Researcher: The target is a bacterial bifunctional deaminase-reductase C-terminal domain-containing protein from Candidatus Paceibacterota: MVLSADGRTTKGDDPNIYTWTSQEDQDHFFSFIAQNNLIIMGRKTYFAAADKIRLSPERKRVVLTKNPELYIDLAVEGQLDFSSEQPAELVRRLTAEGYTTALLVGGGTVNWHFLQSGLINELLLTIEPQIFGAGQSLFAGPINSLKLELLEQKQLNDQGTMLMRYKVH

The starting nanobody, numbered sequentially, is: QVQLVETGGGLVQPGGSLRLSCTASGFTFSSYVMTWYRQAPGKQRELVAVIYKSGNYTNYTDSVRGRFTISRDNTKNMVYLQMNSLKPEDTAVYYCNVPQEDSWGQGTQVTVSS

Predicted structure:
């Protein structure tokens, strides 16, 4: 996930993350996507990124929505699935299909549901050196205090874009 | 607040043409995927066409492919559906939609009848 320095995933109400995210974050994100065969995302996140998404038979995307029936004609077998499953139910199904690892790419509501279900093992965060003051949160709900273990940190450019990887205990 | 207003519906004979328009306001139009859906009486809403933000990608349900063309004008905040070679089974209320925000217009009636 990519954040401003004040912890925002969007600049205010603007859904376009490509206007403020660094090229190094975008290059890292798409390289990481290419290394993963299962991606889970919310409906708003999917449609915000639709122009940048390339479907592949080697990678499945599951888009979470309350109304998957509206998107039947957009689905592509093995590549793009729309679902109303709760996190534990979805993980059980995908595990039965042979997936062992999933990349959760937001948004905040989906992230929050997976965190509350104990299904987030690691956080991979890019922090851009900007403050927005308003925008969406990484998790869109109340969270009890959690401690994280730092696994990796890396500066991605001279402007101070930072990559952080944390284990969730 | 997202607002969508469809126009251009009407009665047309089989084989005829109509052009639907959707005027969008209350959001940065060029940053959103736009769709047309339709709903015939007693049936579920079905996707008709989708157009991506720049207009460089479009797709259609099989039953309208080759007859309908979706387009957009990001300078006027408009999305269009050109419907050619209309058939009685195209009779429906047509809706403009912003899938990202789950926002719908009021719809415009298209009736194809001899």
């Amino acid at each position: 996930m990519v954040l401003s320095a004040d912890g925002r995933t969007t600049k205010g109400d603007d859904p376009n993350i490509y206007t403020w995210t660094s090229q190094e974050d975008q290059d890292h994100f798409f390289s990481f996507i290419a290394q993963n065969n299962l991606i889970i995302m919310g409906r708003k996140t999917y449609f915000a990124a639709a122009d940048k998404i390339r479907l592949s038979p080697e990678r499945k995307r599951v888009v979470l929505t309350k109304n998957p029936e509206l998107y039947i004609d957009l689905a592509v077998e093995g590549q793009l699935d729309f679902s109303s499953e709760q996190p534990a139910e979805l993980v059980r199904r995908l595990t039965a299909e042979g997936y062992t690892t999933a990349l959760l790419v937001g948004g905040g509501t989906v992230n929050w549901h997976f965190l509350q279900s104990g299904l987030i093992n690691e956080l991979l965060l890019t922090i851009e050196p900007q403050i927005f003051g308003a925008g969406q949160s990484l998790f869109a709900g109340p969270i009890n205090s959690l401690k994280l273990e730092l696994l990796e940190q890396k500066q991605l450019n001279d402007q101070g874009t930072m990559l952080m990887r944390y284990k969730v205990h | 607040q997202v607002q969508l207003v469809e126009t251009g519906g009407g009665l047309v004979q089989p084989g005829g043409s109509l052009r639907l328009s959707c005027t969008a306001s209350g959001f940065t139009f060029s940053s959103y995927v736009m769709t047309w859906y339709r709903q015939a009486p007693g049936k579920q809403r079905e996707l008709v066409a989708v157009i991506y933000k720049s207009g460089n990608y479009t797709n259609y349900t099989d039953s309208v492919r080759g007859r309908f063309t979706i387009s957009r004008d990001n300078t006027k905040n408009m999305v269009y559906l050109q419907m050619n070679s209309l058939k009685p089974e195209d009779t429906a209320v047509y809706y403009c939609n912003v899938p990202q925000e789950d926002s719908w217009g009021q719809g415009t009636q298209v009736t194809v009848s001899s």

Modeller: All structures and binding effects here are model predictions, and experiments might show otherwise.

Researcher: The first candidate is D102A. The binder's Asp102, in CDR3, only grazes the target's Arg43, Asn67 and Leu70. Would you keep it or drop it?

Modeller: Drop it; predicted binding suffers. The model cannot place this candidate reliably. The acid may help by lying near the target's positive Arg43, even with little direct contact.

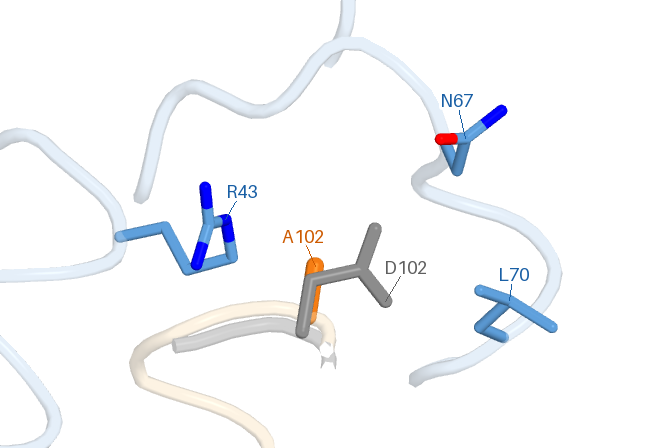
D102A beside the target's Arg43, Asn67 and Leu70, with the old side chain gray, the new one orange and target residues blue. In every panel, a dashed line is a polar contact in that particular model; the text counts only contacts that most of the models share.

Researcher: In CDR1, Ser31 has no consistent contact with the target. True or false: S31Y would favor binding.

Modeller: True, as modelled, so it enters the working design. Tyr31 rests against the target's Asp14 and Pro15, probably bridging a gap to a loop that serine is too short to reach.

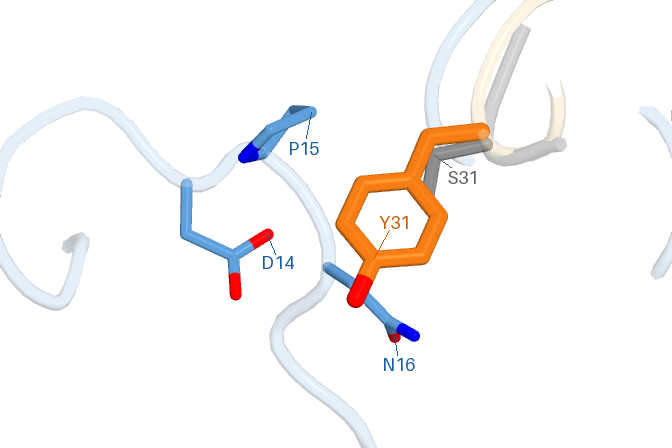
S31Y with the target's Asp14, Pro15 and Asn16.

Researcher: Asp102 still brushes the target's Arg43 and Asn67. Does D102G favor or disfavor binding?

Modeller: It is predicted to disfavor binding, and no dependable pose emerges. Glycine and alanine both remove the carboxylate, which suggests that this group matters.

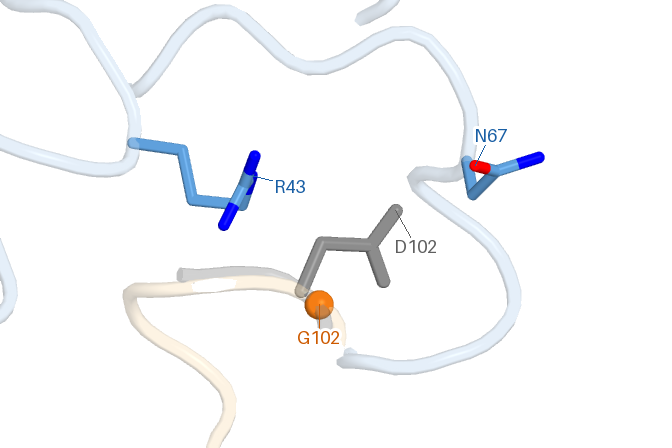
D102G with the target's Arg43 and Asn67.

Researcher: Next come Y31M and K53N together. Tyr31 lies against the target's Asp14 and Pro15, while Lys53, in CDR2, touches its Asp51 and hydrogen-bonds to its Ala48 backbone. Keep or drop?

Modeller: Either way; predicted binding hardly shifts, so the working design stands. Met31 contacts the target's Asn16 instead, and Asn53 still touches Asp51 without the backbone bond. Both positions may be tolerant, or the effects may cancel.

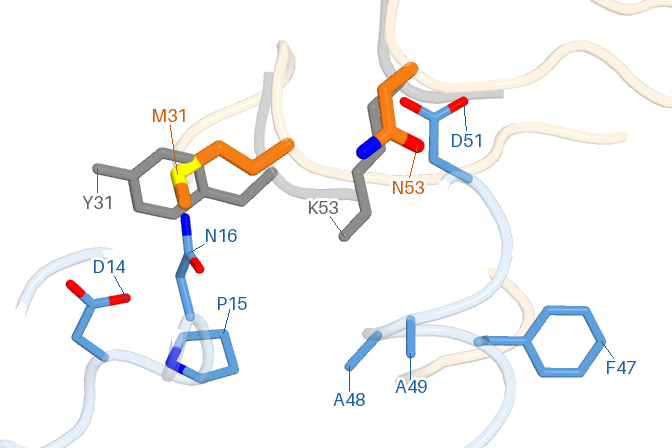
Y31M and K53N with the target's Asp14, Pro15, Asn16, Phe47, Ala48 and Asp51.

Researcher: Tyr52, in CDR2, sits against the target's Ala50 and Asp51. True or false: Y52L would favor binding.

Modeller: False; it is expected to disfavor binding. The candidate has no reliable pose, but branched leucine may cover this helical surface less well than a flat tyrosine ring.

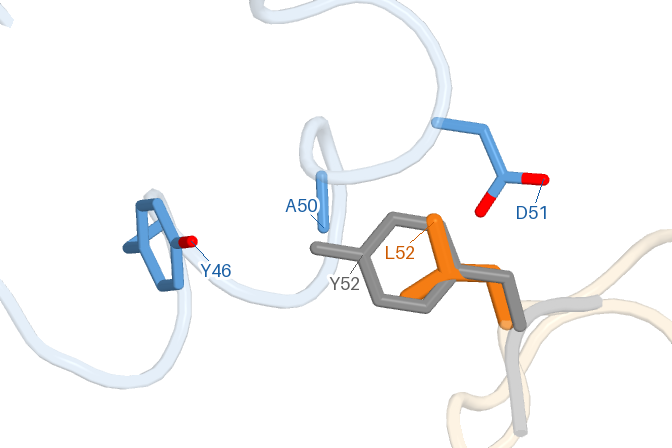
Y52L with the target's Tyr46, Ala50 and Asp51.

Researcher: What about Y32W with Y52F? Tyr32, in CDR1, touches the target's Pro15, and Tyr52 meets its Ala50 and Asp51.

Modeller: The pair strongly disfavors binding in the model, leaving no trustworthy pose. Tryptophan's bulk or the missing hydroxyl at 52 could be responsible; this candidate cannot separate them.

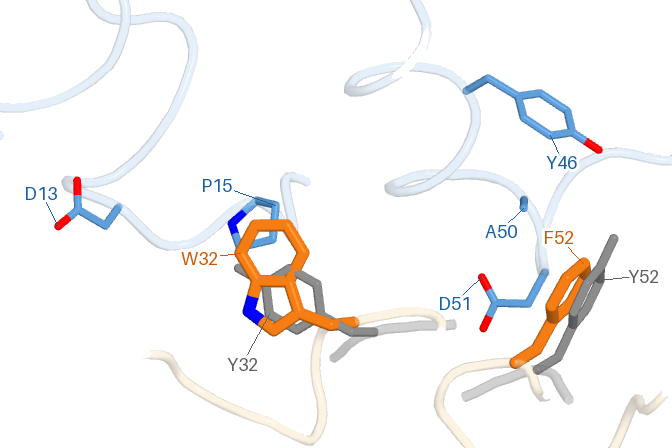
Y32W and Y52F with the target's Asp13, Pro15, Tyr46, Ala50 and Asp51.

Researcher: Now K53I with D102E. Lys53 bonds to the target's Ala48 backbone and touches its Asp51; Asp102 skims its Arg43 and Asn67. Would you keep them?

Modeller: Keep them; predicted binding improves, and both join the working design. Glu102 nestles against the target's Arg43 and Asn67, forming a salt bridge with Arg43 and hydrogen bonds to Thr65, Asn67 and Tyr71. Its extra methylene probably brings the acid within reach. Ile53 rests on the target's Ala48, a suitable nonpolar partner.

Elsewhere, the binder's Tyr31 gains contact with Asp13, and its Ser54 and Tyr57 with Asp51. Its Tyr32 leaves Pro15, and its Gln100 stops packing against Lys44 and Ala48. Neither mutation can take the credit alone.

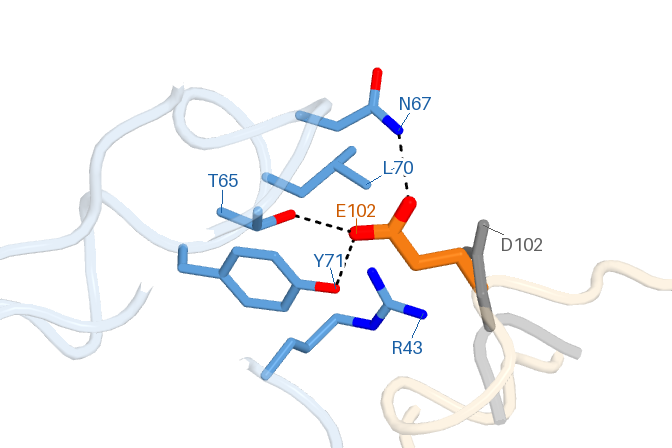
D102E with the target's Arg43, Thr65, Asn67, Leu70 and Tyr71.

Researcher: Val33, in CDR1, presses against the target's Phe47. True or false: V33Q would favor binding.

Modeller: False; computed binding falls sharply, and the placement becomes uncertain. A longer, polar glutamine probably suits that aromatic ring poorly compared with compact, nonpolar valine.

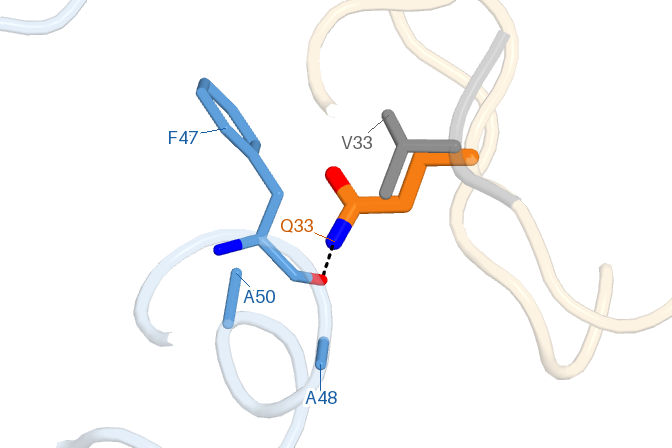
V33Q with the target's Phe47, Ala48 and Ala50.

Researcher: In CDR3, Pro99 touches the target's Phe47 and bonds through its own backbone to Arg43. Glu102 holds its salt bridge and hydrogen bonds around Arg43. How would P99M with E102T affect binding?

Modeller: They are predicted to disfavor it heavily, with no credible pose. Methionine may loosen the loop, and threonine lacks glutamate's charge and reach, but their shares are unknown.

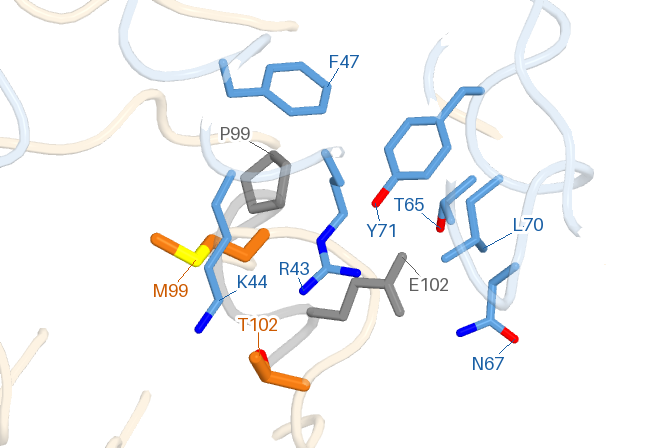
P99M and E102T, laid onto the earlier design's pose, with the target's Arg43, Lys44, Phe47, Thr65, Asn67, Leu70 and Tyr71.

Researcher: Take P99V alone, replacing that proline beside the target's Arg43 and Phe47. Keep or drop?

Modeller: Drop it; modelled binding suffers. Val99 retains both contacts and adds the target's Tyr71. The binder's Tyr52 gains Phe47 and its Gln100 regains Lys44, while its Tyr57 loses Asp51. These contacts don't explain the decline; perhaps proline's rigidity holds CDR3 in shape.

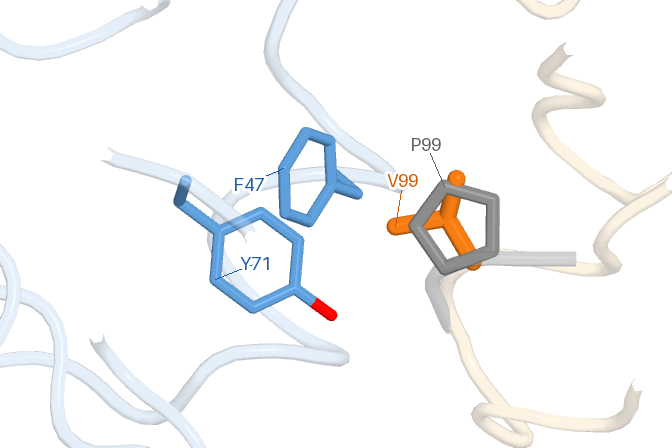
P99V with the target's Phe47 and Tyr71.

Researcher: Tyr57, in CDR2, leans on the target's Asp51. True or false: Y57N would favor binding.

Modeller: True, by prediction, and the working design takes it on. Asn57 hydrogen-bonds to Asp51, as does the binder's Ile53 backbone, and its Tyr52 now meets the target's Phe47. A small amide probably complements the carboxylate better than a bulky ring and lets CDR2 settle.

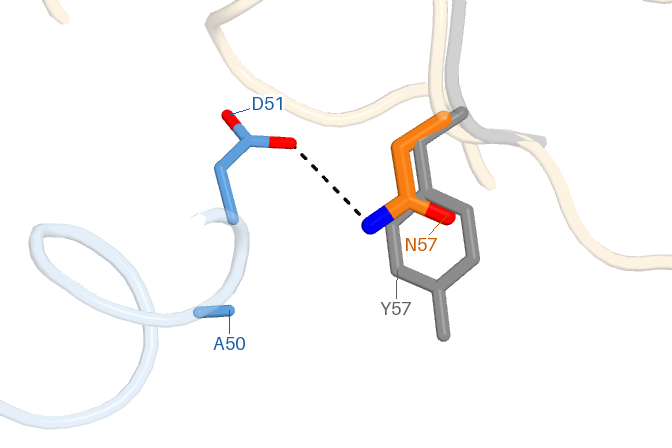
Y57N with the target's Ala50 and Asp51.

Researcher: Tyr31 now covers the target's Asp13, Asp14 and Pro15. Does Y31N favor or disfavor binding?

Modeller: It does neither appreciably in the model, so Tyr31 stays. Asn31 loses Asp13, keeps Pro15 and hydrogen-bonds to Asp14. That bond may make up for the smaller contact surface.

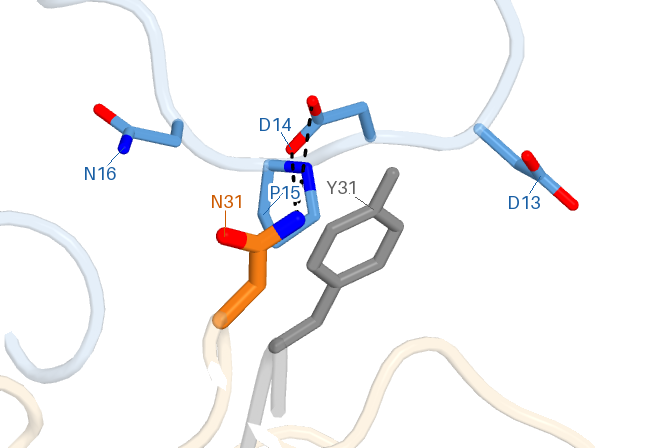
Y31N with the target's Asp13, Asp14, Pro15 and Asn16.

Researcher: Consider V33I with E101D. Val33 contacts the target's Phe47, and Glu101, in CDR3, forms a salt bridge with its Lys44. Keep or drop?

Modeller: Drop them; expected binding suffers. Ile33 still meets Phe47, but Asp101 only grazes Arg43 and Lys44, without the salt bridge. The binder's Tyr52 trades Phe47 for Asp51, its Ile53 leaves Ala48, and its Asn57 loses the Asp51 bond. Its Gln100 gains contact with Ala48 and a bond to the Lys44 backbone. The shorter acid may fall short, or isoleucine may nudge CDR2 aside; neither is isolated.

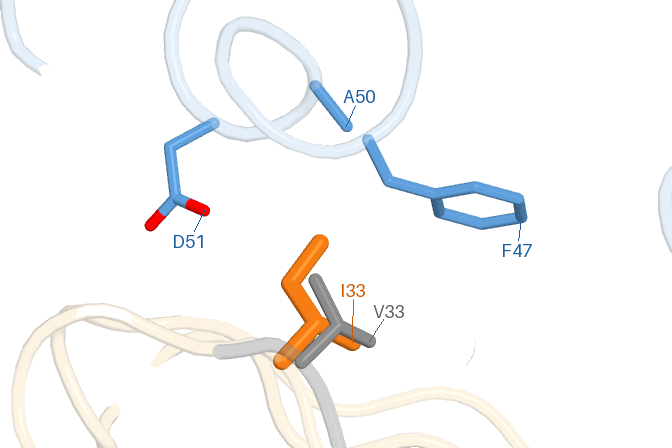
V33I with the target's Phe47, Ala50 and Asp51.

Researcher: Back to Tyr31, against the target's Asp13, Asp14 and Pro15. True or false: Y31F would favor binding.

Modeller: False; predicted binding is essentially unaffected, and tyrosine remains. Phe31 touches the same residues, so the hydroxyl appears dispensable.

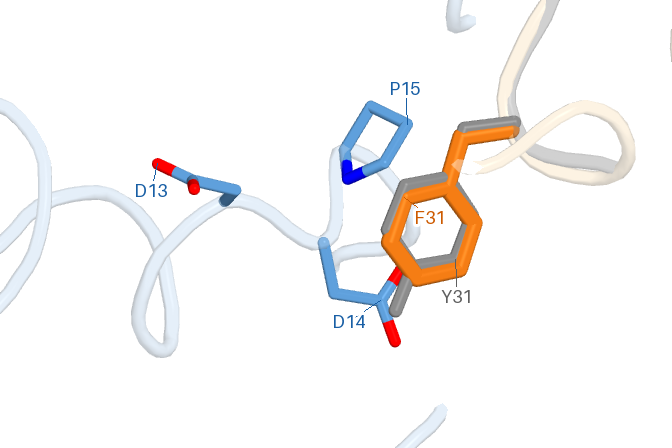
Y31F with the target's Asp13, Asp14 and Pro15.

Researcher: Pro99 still lies against the target's Phe47, its backbone bonded to Arg43. Does P99N favor or disfavor binding?

Modeller: It greatly disfavors computed binding, and no convincing pose results. Valine keeps nonpolar contact and costs less, so asparagine probably sacrifices both rigidity and a good match to Phe47.

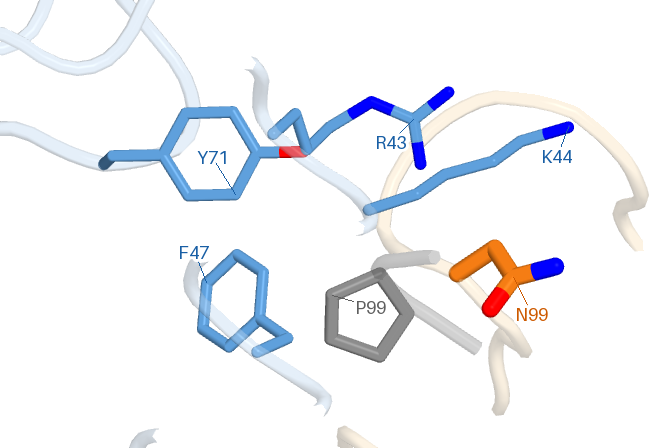
P99N with the target's Arg43, Lys44, Phe47 and Tyr71.

Researcher: Which design is best overall?

Modeller: The one carrying S31Y, K53I, Y57N and D102E. It is predicted to bind far better than the start, with moderate confidence in its interface: QVQLVETGGGLVQPGGSLRLSCTASGFTFSYYVMTWYRQAPGKQRELVAVIYISGNNTNYTDSVRGRFTISRDNTKNMVYLQMNSLKPEDTAVYYCNVPQEESWGQGTQVTVSS

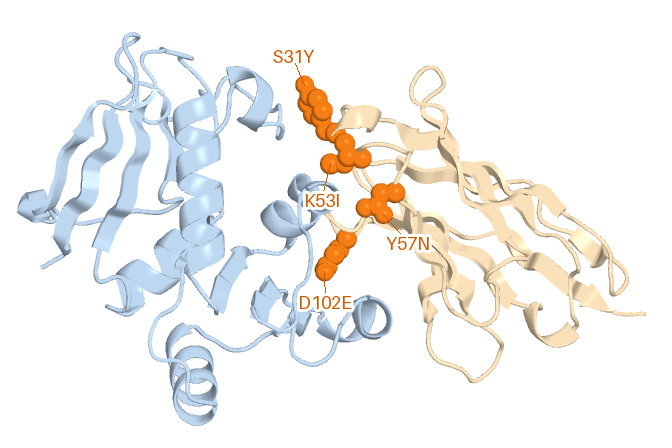
The whole final complex, with the target pale blue, the binder pale orange and side chains that differ from the start as orange spheres.

Researcher: What does this target want from a binder?

Modeller: The predictions favor nonpolar and aromatic packing around the target's Phe47, from the binder's Val33, Tyr52 and Pro99, with Ile53 on the neighboring Ala48. They favor long acids at binder positions 101 and 102, reaching the target's Lys44 and Arg43, and hydrogen-bond donors such as Asn57 and Ser54 facing its Asp51. Binder position 31 seems to need only reach to the target's Asp14 and Pro15 loop, with tyrosine, phenylalanine and asparagine comparable. The framework's Tyr37, Leu47 and Trp104 cover the target's Leu70, Asp73 and Leu74, though no candidate varies them.

The predictions argue against polar side chains at binder positions 33 and 99, replacing Pro99 or Tyr52, and removing the acid at 102. Shortening Glu101 is also suspect, though that evidence comes only from a paired mutation.